# Designing an antibody against a carboxymuconolactone decarboxylase family protein

The target is a carboxymuconolactone decarboxylase family protein from Roseovarius indicus.

Target sequence: MSEKHDAGMAVRRRVLGEAHVDRAEAAKTPLDAPFQEMITEGAWGTVWASDAISLRERSMLTLALLAATGNFEEIPMHIRATARTGASARDVAEAFQHVAV

Starting antibody Fv, its heavy and light chains each numbered sequentially: VH: QVQLQQPGAELVRPGASVKLSCKASGYTLEEAYINWFKQRPDQGLEWIGRIILEYGVAHYNQKFKDKAILTVDRSSSTAYMQLSSLTSEDSAVYYCTRTGSYFFPFFPFGYWGQGTSVTVSS VL: DVVMTQTPLSLPVSLGDQASISCRSSQTLLHIIFGNNLHWYLQKPGQSPKLLIYKVSNRLSGVPDRFSGSGSGTDFTLKISRVEAEDLGVYFCSQNLNRTPTFGGGTKLEIK

The predicted pose of the binder on its target:
């Protein structure tokens, strides 16, 4: 396991929750595995693992980007993640207001 | 084994609607994406949209947003695509695909249904 | 949408020949983190497409080593070093970098 993998998995579990990640890992197939590894290292281990901004700020940015790009199908998962990242309902409302301008 | 079951053929009249099914057999993956593709004999594959099985929220290719409605029935692990106001341009084979959990649009489509051939004729 | 252009549209061969299929995209497929987002599929008559190669050159398990992919940016190539009967069908290149997947028009590999 690479250092990026371990860091990525740790932050993925913190943001999405242990139970969610356990279900996803249990459902992983051999065909899925290389693609899920790309996301664990590239998205989680490279971007989300950086402490340059807080997990709260990353949640707000992610929700705003998903809304602005019309990728609404991922919004519910990231709304649930706010319980772990610390983004409040007020924070989410502010992020979406920024998209509207 | 992950399998996607689609009915083989549908014959429908112009102006009607059809609802195509895609049943995932075996293991239930609520976080999986089901994607839909259209293939006409003289053309390649066109992406219609995708839907997350867990939340039932869909994302559409703009070209198909007024043609297709994607839904899911989680209890039966079945995704549906309803095509409306059918014309001869809708005659095609329609495929569903499934990718693993946490699929981003970067990844290829590894699991394919066998396709449903839709024929629109008067 | 990213336009994927394949050449040739039809590629007649004799068994044992080398075959080469070109794919060009209207935009770069290089992702700074994930690399080149170009995939190859084979569709045999009466069947659904099947993934052969992902991210330019990575063969899926069970795909023979006579298949090789190369290229970067906007220009990509699939080569088959010795064509066998099971290789016949239509080959597609595909990208899904920009959240709207697109496919090439296909190259039919067929016997002369």
């Amino acid at each position: 396991m690479s250092e990026k993998h371990d860091a990525g998995m740790a932050v993925r579990r913190r943001v999405l929750g242990e139970a969610h990640v356990d279900r996803a890992e249990a459902a992983k197939t051999p065909l899925d595995a290389p693609f899920q590894e790309m996301i664990t290292e590239g998205a989680w281990g490279t971007v989300w693992a950086s402490d340059a901004i807080s997990l709260r700020e990353r949640s707000m940015l992610t929700l705003a980007l998903l809304a602005a790009t019309g990728n609404f199908e991922e919004i519910p998962m990231h709304i649930r993640a706010t319980a772990r990242t610390g983004a409040s309902a007020r924070d989410v409302a502010e992020a979406f207001q920024h998209v509207a301008v | 084994q992950v399998q996607l079951q689609q009915p083989g053929a549908e014959l429908v009249r112009p102006g009607a609607s059809v609802k195509l099914s895609c049943k995932a057999s075996g293991y239930t993956l609520e976080e999986a994406y089901i994607n839909w593709f259209k293939q006409r004999p003289d053309q390649g594959l066109e992406w219609i949209g995708r839907i997350i099985l867990e939340y039932g929220v869909a994302h559409y290719n703009q070209k198909f947003k007024d043609k297709a409605i994607l839904t899911v029935d989680r209890s039966s692990s079945t995704a549906y695509m309803q095509l409306s106001s059918l014309t001869s341009e809708d005659s095609a084979v329609y495929y569903c695909t499934r990718t693993g959990s946490y699929f981003f649009p970067f990844f290829p489509f590894g699991y394919w249904g066998q396709g449903t051939s839709v024929t629109v004729s008067s | 949408d990213v336009v994927m252009t394949q050449t040739p549209l039809s590629l007649p061969v004799s068994l044992g020949d080398q075959a080469s299929i070109s794919c060009r995209s209207s935009q770069t497929l290089l992702h700074i983190i994930f690399g080149n987002n170009l995939h190859w599929y084979l569709q045999k008559p009466g069947q659904s497409p099947k993934l052969l190669i992902y991210k330019v050159s990575n063969r899926l398990s069970g795909v023979p080593d006579r298949f090789s992919g190369s290229g970067s940016g906007t220009d990509f190539t699939l080569k088959i070093s010795r064509v066998e009967a099971e290789d016949l069908g239509v080959y597609f290149c595909s990208q899904n970098l920009n959240r709207t997947p697109t496919f090439g028009g296909g190259t039919k590999l067929e016997i002369k």

All structures and binding outcomes here are computed predictions, not measurements.

## The heavy loops and their light-chain neighbours

How would Y to K at heavy position 33, F to E at heavy position 103 and N to G at light position 98 change the interaction? Heavy Y33 hydrogen-bonds to target E74; the others make no lasting contact.

Prediction: They would strengthen it, and this mutant becomes the working design. Heavy K33 forms a salt bridge with target E74. Heavy E103 forms one with target R12 and hydrogen-bonds to H20, W44 and H78. Glutamate probably suits this polar site, though no swap is tested alone.

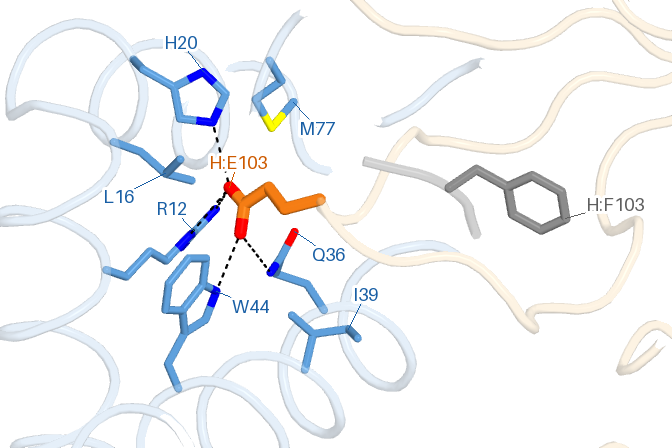
F to E at heavy position 103 near target R12, H20 and W44, with the old binder laid onto the new pose (old side chain gray, new orange, target blue). These views use one predicted model apiece and draw its polar contacts as dashes; the discussion ignores those that don't recur across predictions.

Are R to N at heavy position 50, R to H at heavy position 98 and R to H at light position 99 a gain, loss or wash? The heavy arginines pair with target E73 and D32 respectively; the light one touches T69 and G70.

Prediction: A loss. Light H99 hydrogen-bonds to target T69's backbone, but both salt bridges disappear, which may explain the decline.

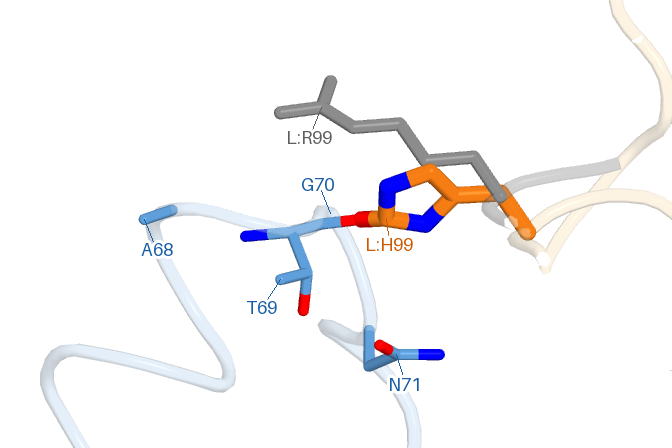
R to H at light position 99, beside target T69 and G70.

Will the target be bound less tightly after Y to M at heavy position 111? The tyrosine hydrogen-bonds to target T29 and rests against T29 and L31.

Prediction: No, about equally tightly, and the swap is not kept. Methionine retains only target L31, suggesting the hydrogen bond is dispensable here.

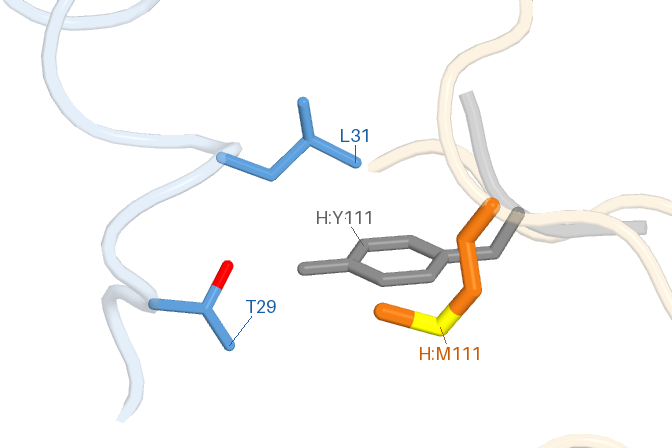
Y to M at heavy position 111, beside target T29 and L31.

Are E to D at heavy position 31, F to M at heavy position 104 and I to Y at light position 33 enhancing, neutral or detrimental? Heavy E31 grazes target H20, heavy F104 nestles among target I39, A43, W44 and H78, and light I33 meets target G42 and V47.

Prediction: Detrimental. Light Y33 touches target T46 and V47, while heavy M104 keeps only target I39. Methionine may fill that pocket less well than a ring.

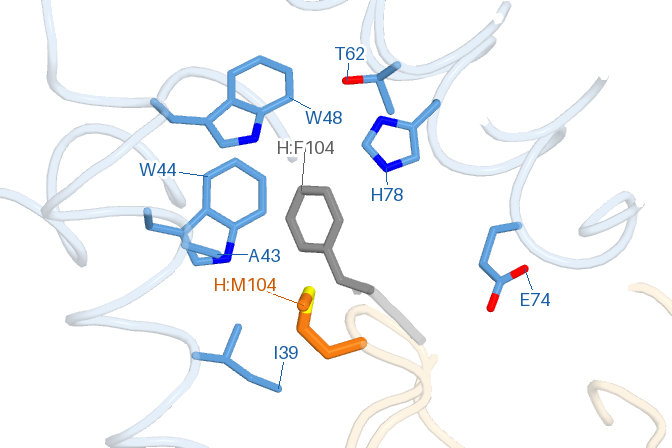
F to M at heavy position 104, among target I39, A43, W44 and H78.

Do E to Q at position 30, R to Q at position 98 and Y to E at position 111, all heavy, make a weaker binder? The first two form salt bridges with target R23 and D32 respectively; the tyrosine contacts T29 and L31.

Prediction: Yes, weaker. Heavy Q30 hydrogen-bonds to target R23 and heavy E111 touches target L31, but both salt bridges are gone, a likely cost.

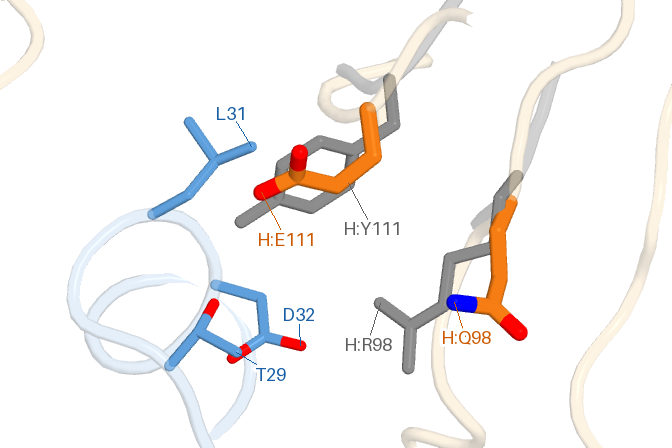
Y to E at heavy position 111 and R to Q at heavy position 98, near target T29, L31 and D32.

## Heavy CDR3 and its surroundings

Do K to Y at position 33, S to Y at position 101 and E to M at position 103, all heavy, compromise binding? The lysine pairs with target E74, the serine brushes M77, and the glutamate bonds to R12, H20, W44 and H78.

Prediction: Yes, binding is compromised. Both tyrosines contact target E74, but heavy M103 lies against target L65 and L66. Losing the glutamate's polar network probably outweighs the new packing.

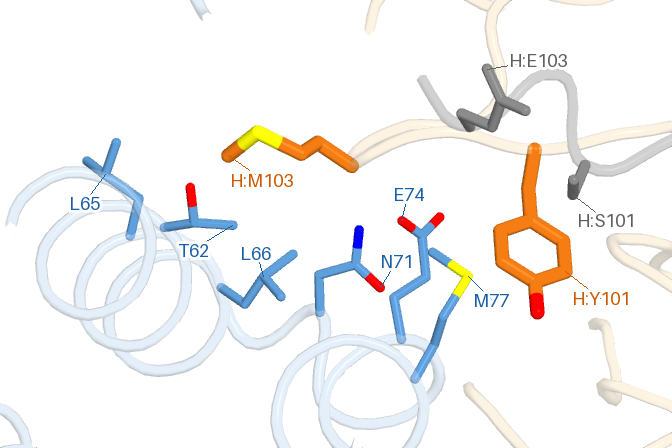
E to M at heavy position 103 and S to Y at heavy position 101 near target L65, L66 and E74, with the old binder laid onto the new pose.

How would Y to K at position 102, E to Q at position 103 and F to L at position 107, all heavy, affect the interaction? The tyrosine contacts target D32, F35 and Q36, the glutamate pairs with R12, and the phenylalanine covers F35, M38 and I39.

Prediction: They would weaken it greatly. No reliable binding arrangement emerges, so blaming the lost rings or charge is inference.

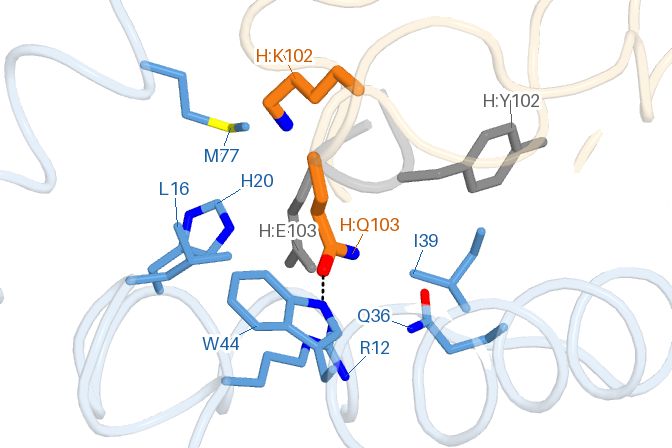
E to Q at heavy position 103 and Y to K at heavy position 102, with target R12, H20 and Q36.

Gain, loss or wash for R to A at position 50, R to N at position 98 and F to Y at position 104, all heavy? The arginines pair with target E73 and D32; the phenylalanine occupies the W44 pocket.

Prediction: A large loss, with the antibody's placement uncertain. Missing salt bridges or a poorly accommodated hydroxyl could be responsible.

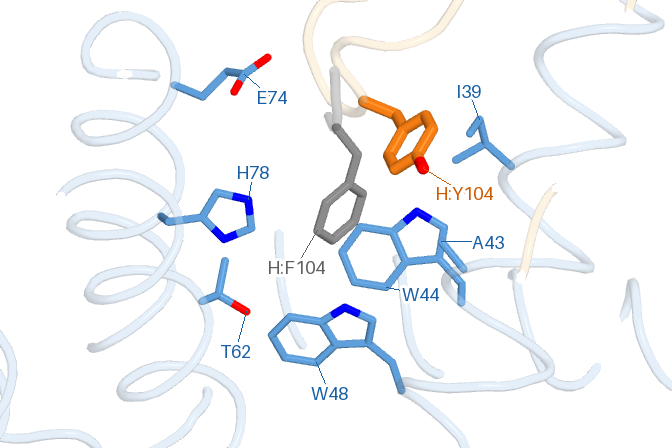
F to Y at heavy position 104, with target I39, W44 and W48.

Will the target be held less tightly after E to D at heavy position 31 and F to G at heavy position 106? The glutamate skims target H20; the phenylalanine has no stable partner.

Prediction: No, far more tightly, and both swaps enter the working design. Neither new residue makes a steady contact, and small shifts elsewhere don't explain the gain. Glycine might let the loop settle more comfortably.

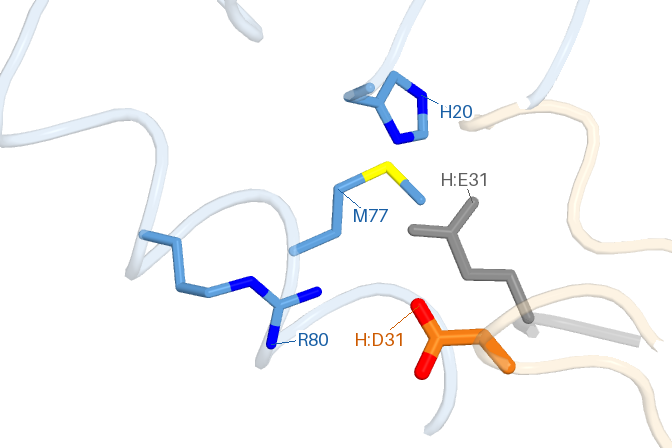
E to D at heavy position 31, with target H20, M77 and R80.

## The CDR1 loops and adjoining contacts

How does K to G at heavy position 33 rate for affinity: enhancing, neutral or detrimental? The lysine lies against target E73 and forms a salt bridge with E74.

Prediction: Enhancing, and the swap is kept. The backbone of heavy G33 hydrogen-bonds to target E73, and heavy Y111 gains a hydrogen bond to target D32. A closer backbone approach may be worth more than the salt bridge.

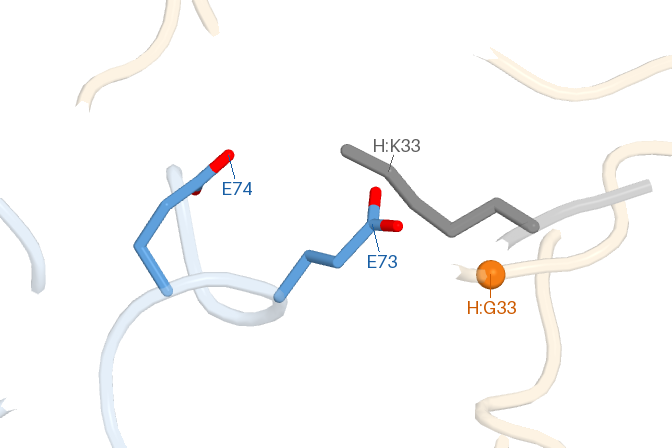
K to G at heavy position 33, beside target E73 and E74.

Do F to L at heavy position 104, F to D at heavy position 107 and F to L at light position 34 make a weaker binder? All three rings touch target I39 and its helical neighbours.

Prediction: Yes, far weaker, with no dependable pose. Smaller side chains and an added charge probably suit this hydrophobic surface poorly.

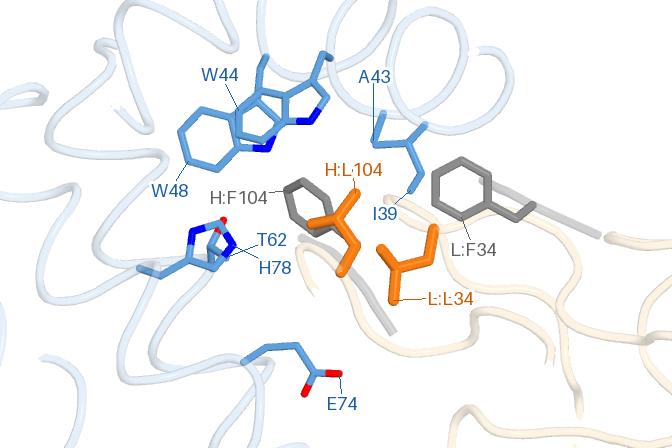
F to L at both heavy position 104 and light position 34, with target I39, A43 and W44.

Is binding compromised by G to Q at heavy position 33, I to F at light position 33 and K to R at light position 55? The glycine bonds to target E73, the isoleucine grazes G42 and V47, and the lysine touches M38.

Prediction: Yes, severely. Light F33 reaches target T46 and V47 and light R55 keeps target M38, but the antibody shifts. Heavy Q33 loses target E73, and heavy E103 loses its bond to target H78. Added bulk may displace the loops.

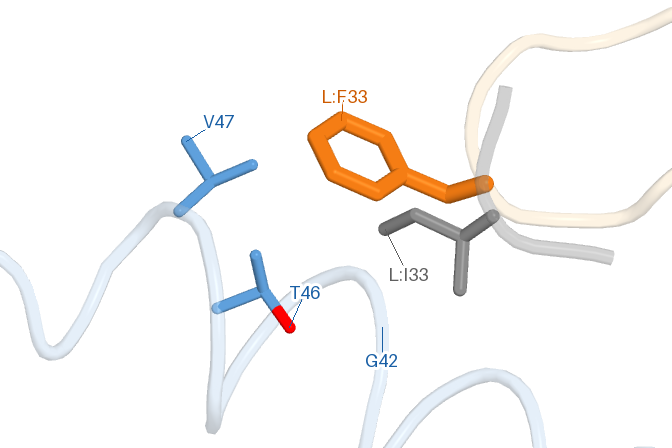
I to F at light position 33 near target G42, T46 and V47, with the old binder laid onto the new pose.

What would D to K at heavy position 31 and E to N at heavy position 103 do to the interaction? The aspartate now touches target M77 and pairs with R80; the glutamate holds the network around R12.

Prediction: They would weaken it sharply, leaving no trustworthy pose. Depriving both target arginines of these acidic partners is a plausible cause.

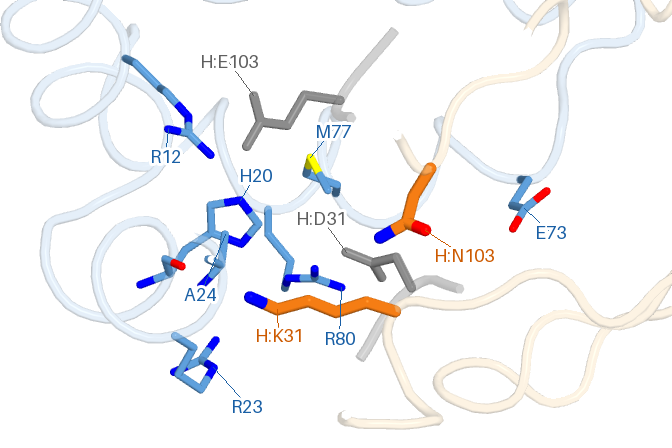
E to N at heavy position 103 and D to K at heavy position 31 near target R12 and R80, with the mutant laid onto the earlier pose.

Are I to L at position 33, L to T at position 97 and R to T at position 99, all light, a gain, loss or wash? The isoleucine brushes target G42 and V47, the leucine skims N71, and the arginine rests on G70.

Prediction: A wash, so the working design stands. Light L33 meets target V47 and the threonines preserve the old contacts, suggesting a tolerant edge.

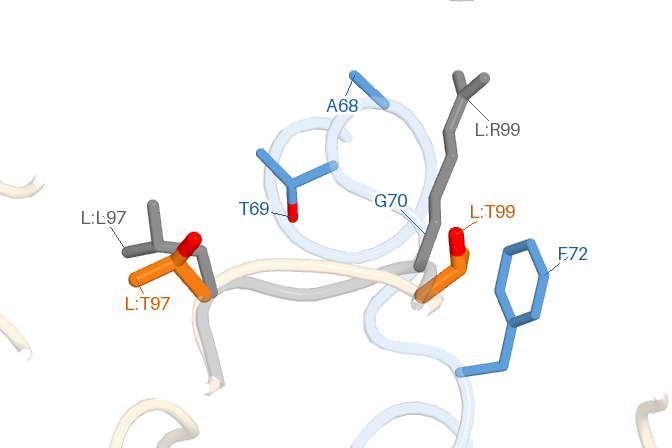
R to T at light position 99 and L to T at light position 97, near target G70 and F72.

Will binding be less tight after E to D at position 30, D to N at position 31 and A to R at position 32, all heavy? Both acids pair with target R80, the glutamate also with R23, while the alanine scarcely reaches E73.

Prediction: No, tighter, and this mutant becomes the working design. Heavy D30 disengages, heavy N31 hydrogen-bonds to target E73's backbone, and heavy R32 forms salt bridges with target E73 and E74. Engaging that acidic pair probably repays the lost bridges.

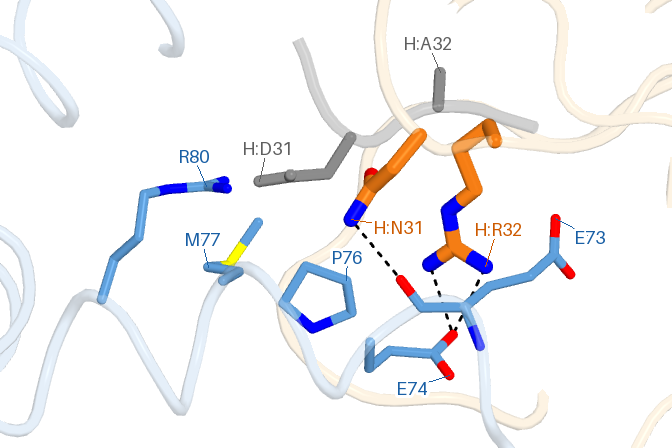
D to N at heavy position 31 and A to R at heavy position 32, near target E73, E74 and R80.

## Around target L31 and F35

Would you class G to V at heavy position 110, F to I at light position 34 and R to K at light position 99 as enhancing, neutral or detrimental? The glycine grazes target L31, the phenylalanine now lacks a steady partner, and the arginine touches target F72.

Prediction: Strongly detrimental. Heavy V110 meets target L31 and F35, and light K99 contacts target T69 and G70. Heavy N31 loses its hydrogen bond, but the contacts don't readily explain so large a drop.

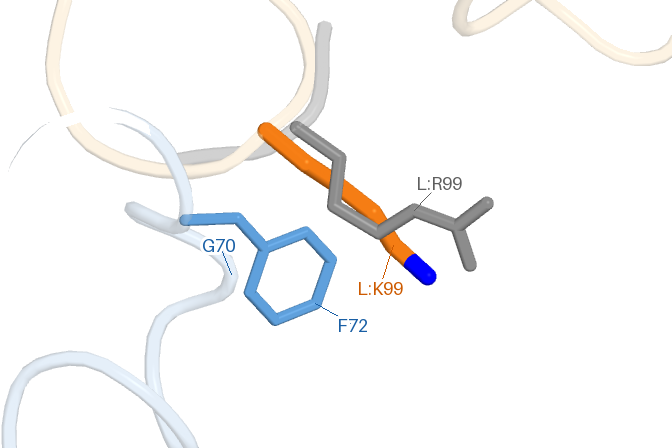
R to K at light position 99, beside target G70 and F72.

Is the binder weaker after Y to R at heavy position 102, Y to L at heavy position 111 and Y to D at light position 54? Both heavy tyrosines hydrogen-bond to target D32; the light one lies against F35 and M38.

Prediction: Yes, much weaker, without a convincing pose. Losing these rings and adding charges near target F35 probably disrupts the packing.

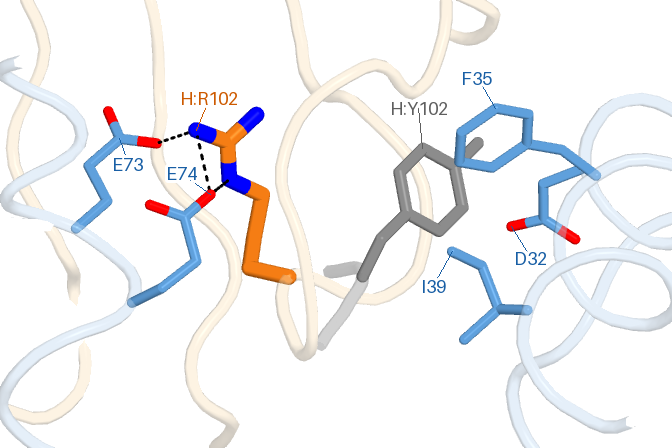
Y to R at heavy position 102, with target D32, F35 and I39.

Do Y to N at heavy position 111, I to T at light position 33 and F to L at light position 34 compromise binding? The tyrosine contacts target T29, L31 and D32, the isoleucine brushes L65, and the phenylalanine has no lasting contact.

Prediction: Yes, greatly. Light T33 and light L34 reach target A43 and I39 respectively, but heavy N111 only skims target T29 and L31. Heavy R32 trades its salt bridge with target E73 for one with D32. This rearrangement may contribute.

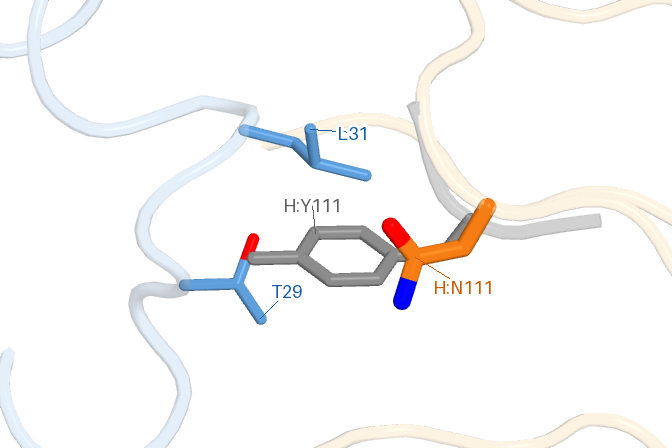
Y to N at heavy position 111 near target T29 and L31, with the old binder laid onto the new pose.

## The whole interface

The best design is predicted to bind far better than the start. It carries heavy D30, N31, R32, G33, E103 and G106, plus light G98.

Final sequence: VH: QVQLQQPGAELVRPGASVKLSCKASGYTLDNRGINWFKQRPDQGLEWIGRIILEYGVAHYNQKFKDKAILTVDRSSSTAYMQLSSLTSEDSAVYYCTRTGSYEFPGFPFGYWGQGTSVTVSS VL: DVVMTQTPLSLPVSLGDQASISCRSSQTLLHIIFGNNLHWYLQKPGQSPKLLIYKVSNRLSGVPDRFSGSGSGTDFTLKISRVEAEDLGVYFCSQNLGRTPTFGGGTKLEIK

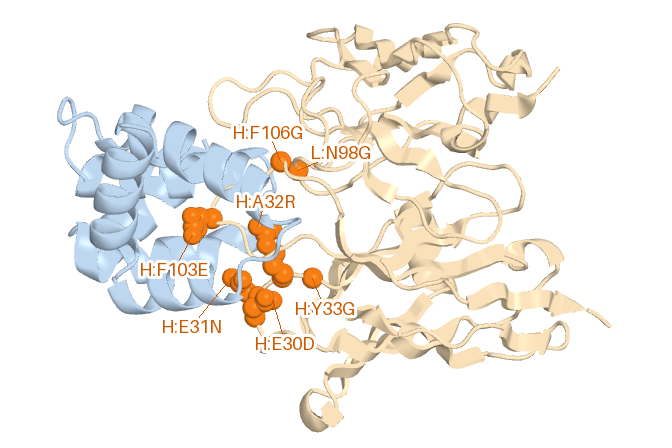
The final complex, with the target pale blue, the binder pale orange and side chains that differ from the start as orange spheres.

What does this target want from a binder? The predictions favor glutamate at heavy 103 for the polar site around target R12, H20 and W44. They favor aromatic rings at heavy 102, 104 and 107 and light 54 against the surface spanning target F35 to W48. Target E73 and E74 appear best served by arginine at heavy 32, flanked by asparagine and glycine. Glycine at heavy 106 accompanies a large gain without a steady contact of its own.

The predictions discourage neutralizing heavy E103, trading those rings for smaller or charged side chains, adding bulk at heavy 33, and removing the arginines at heavy 50 and 98. Heavy 111 tolerates methionine, while light 33, 97 and 99 accept some variation. Most of these preferences are inferred from combined swaps; only glycine at heavy 33 and methionine at heavy 111 are tested alone.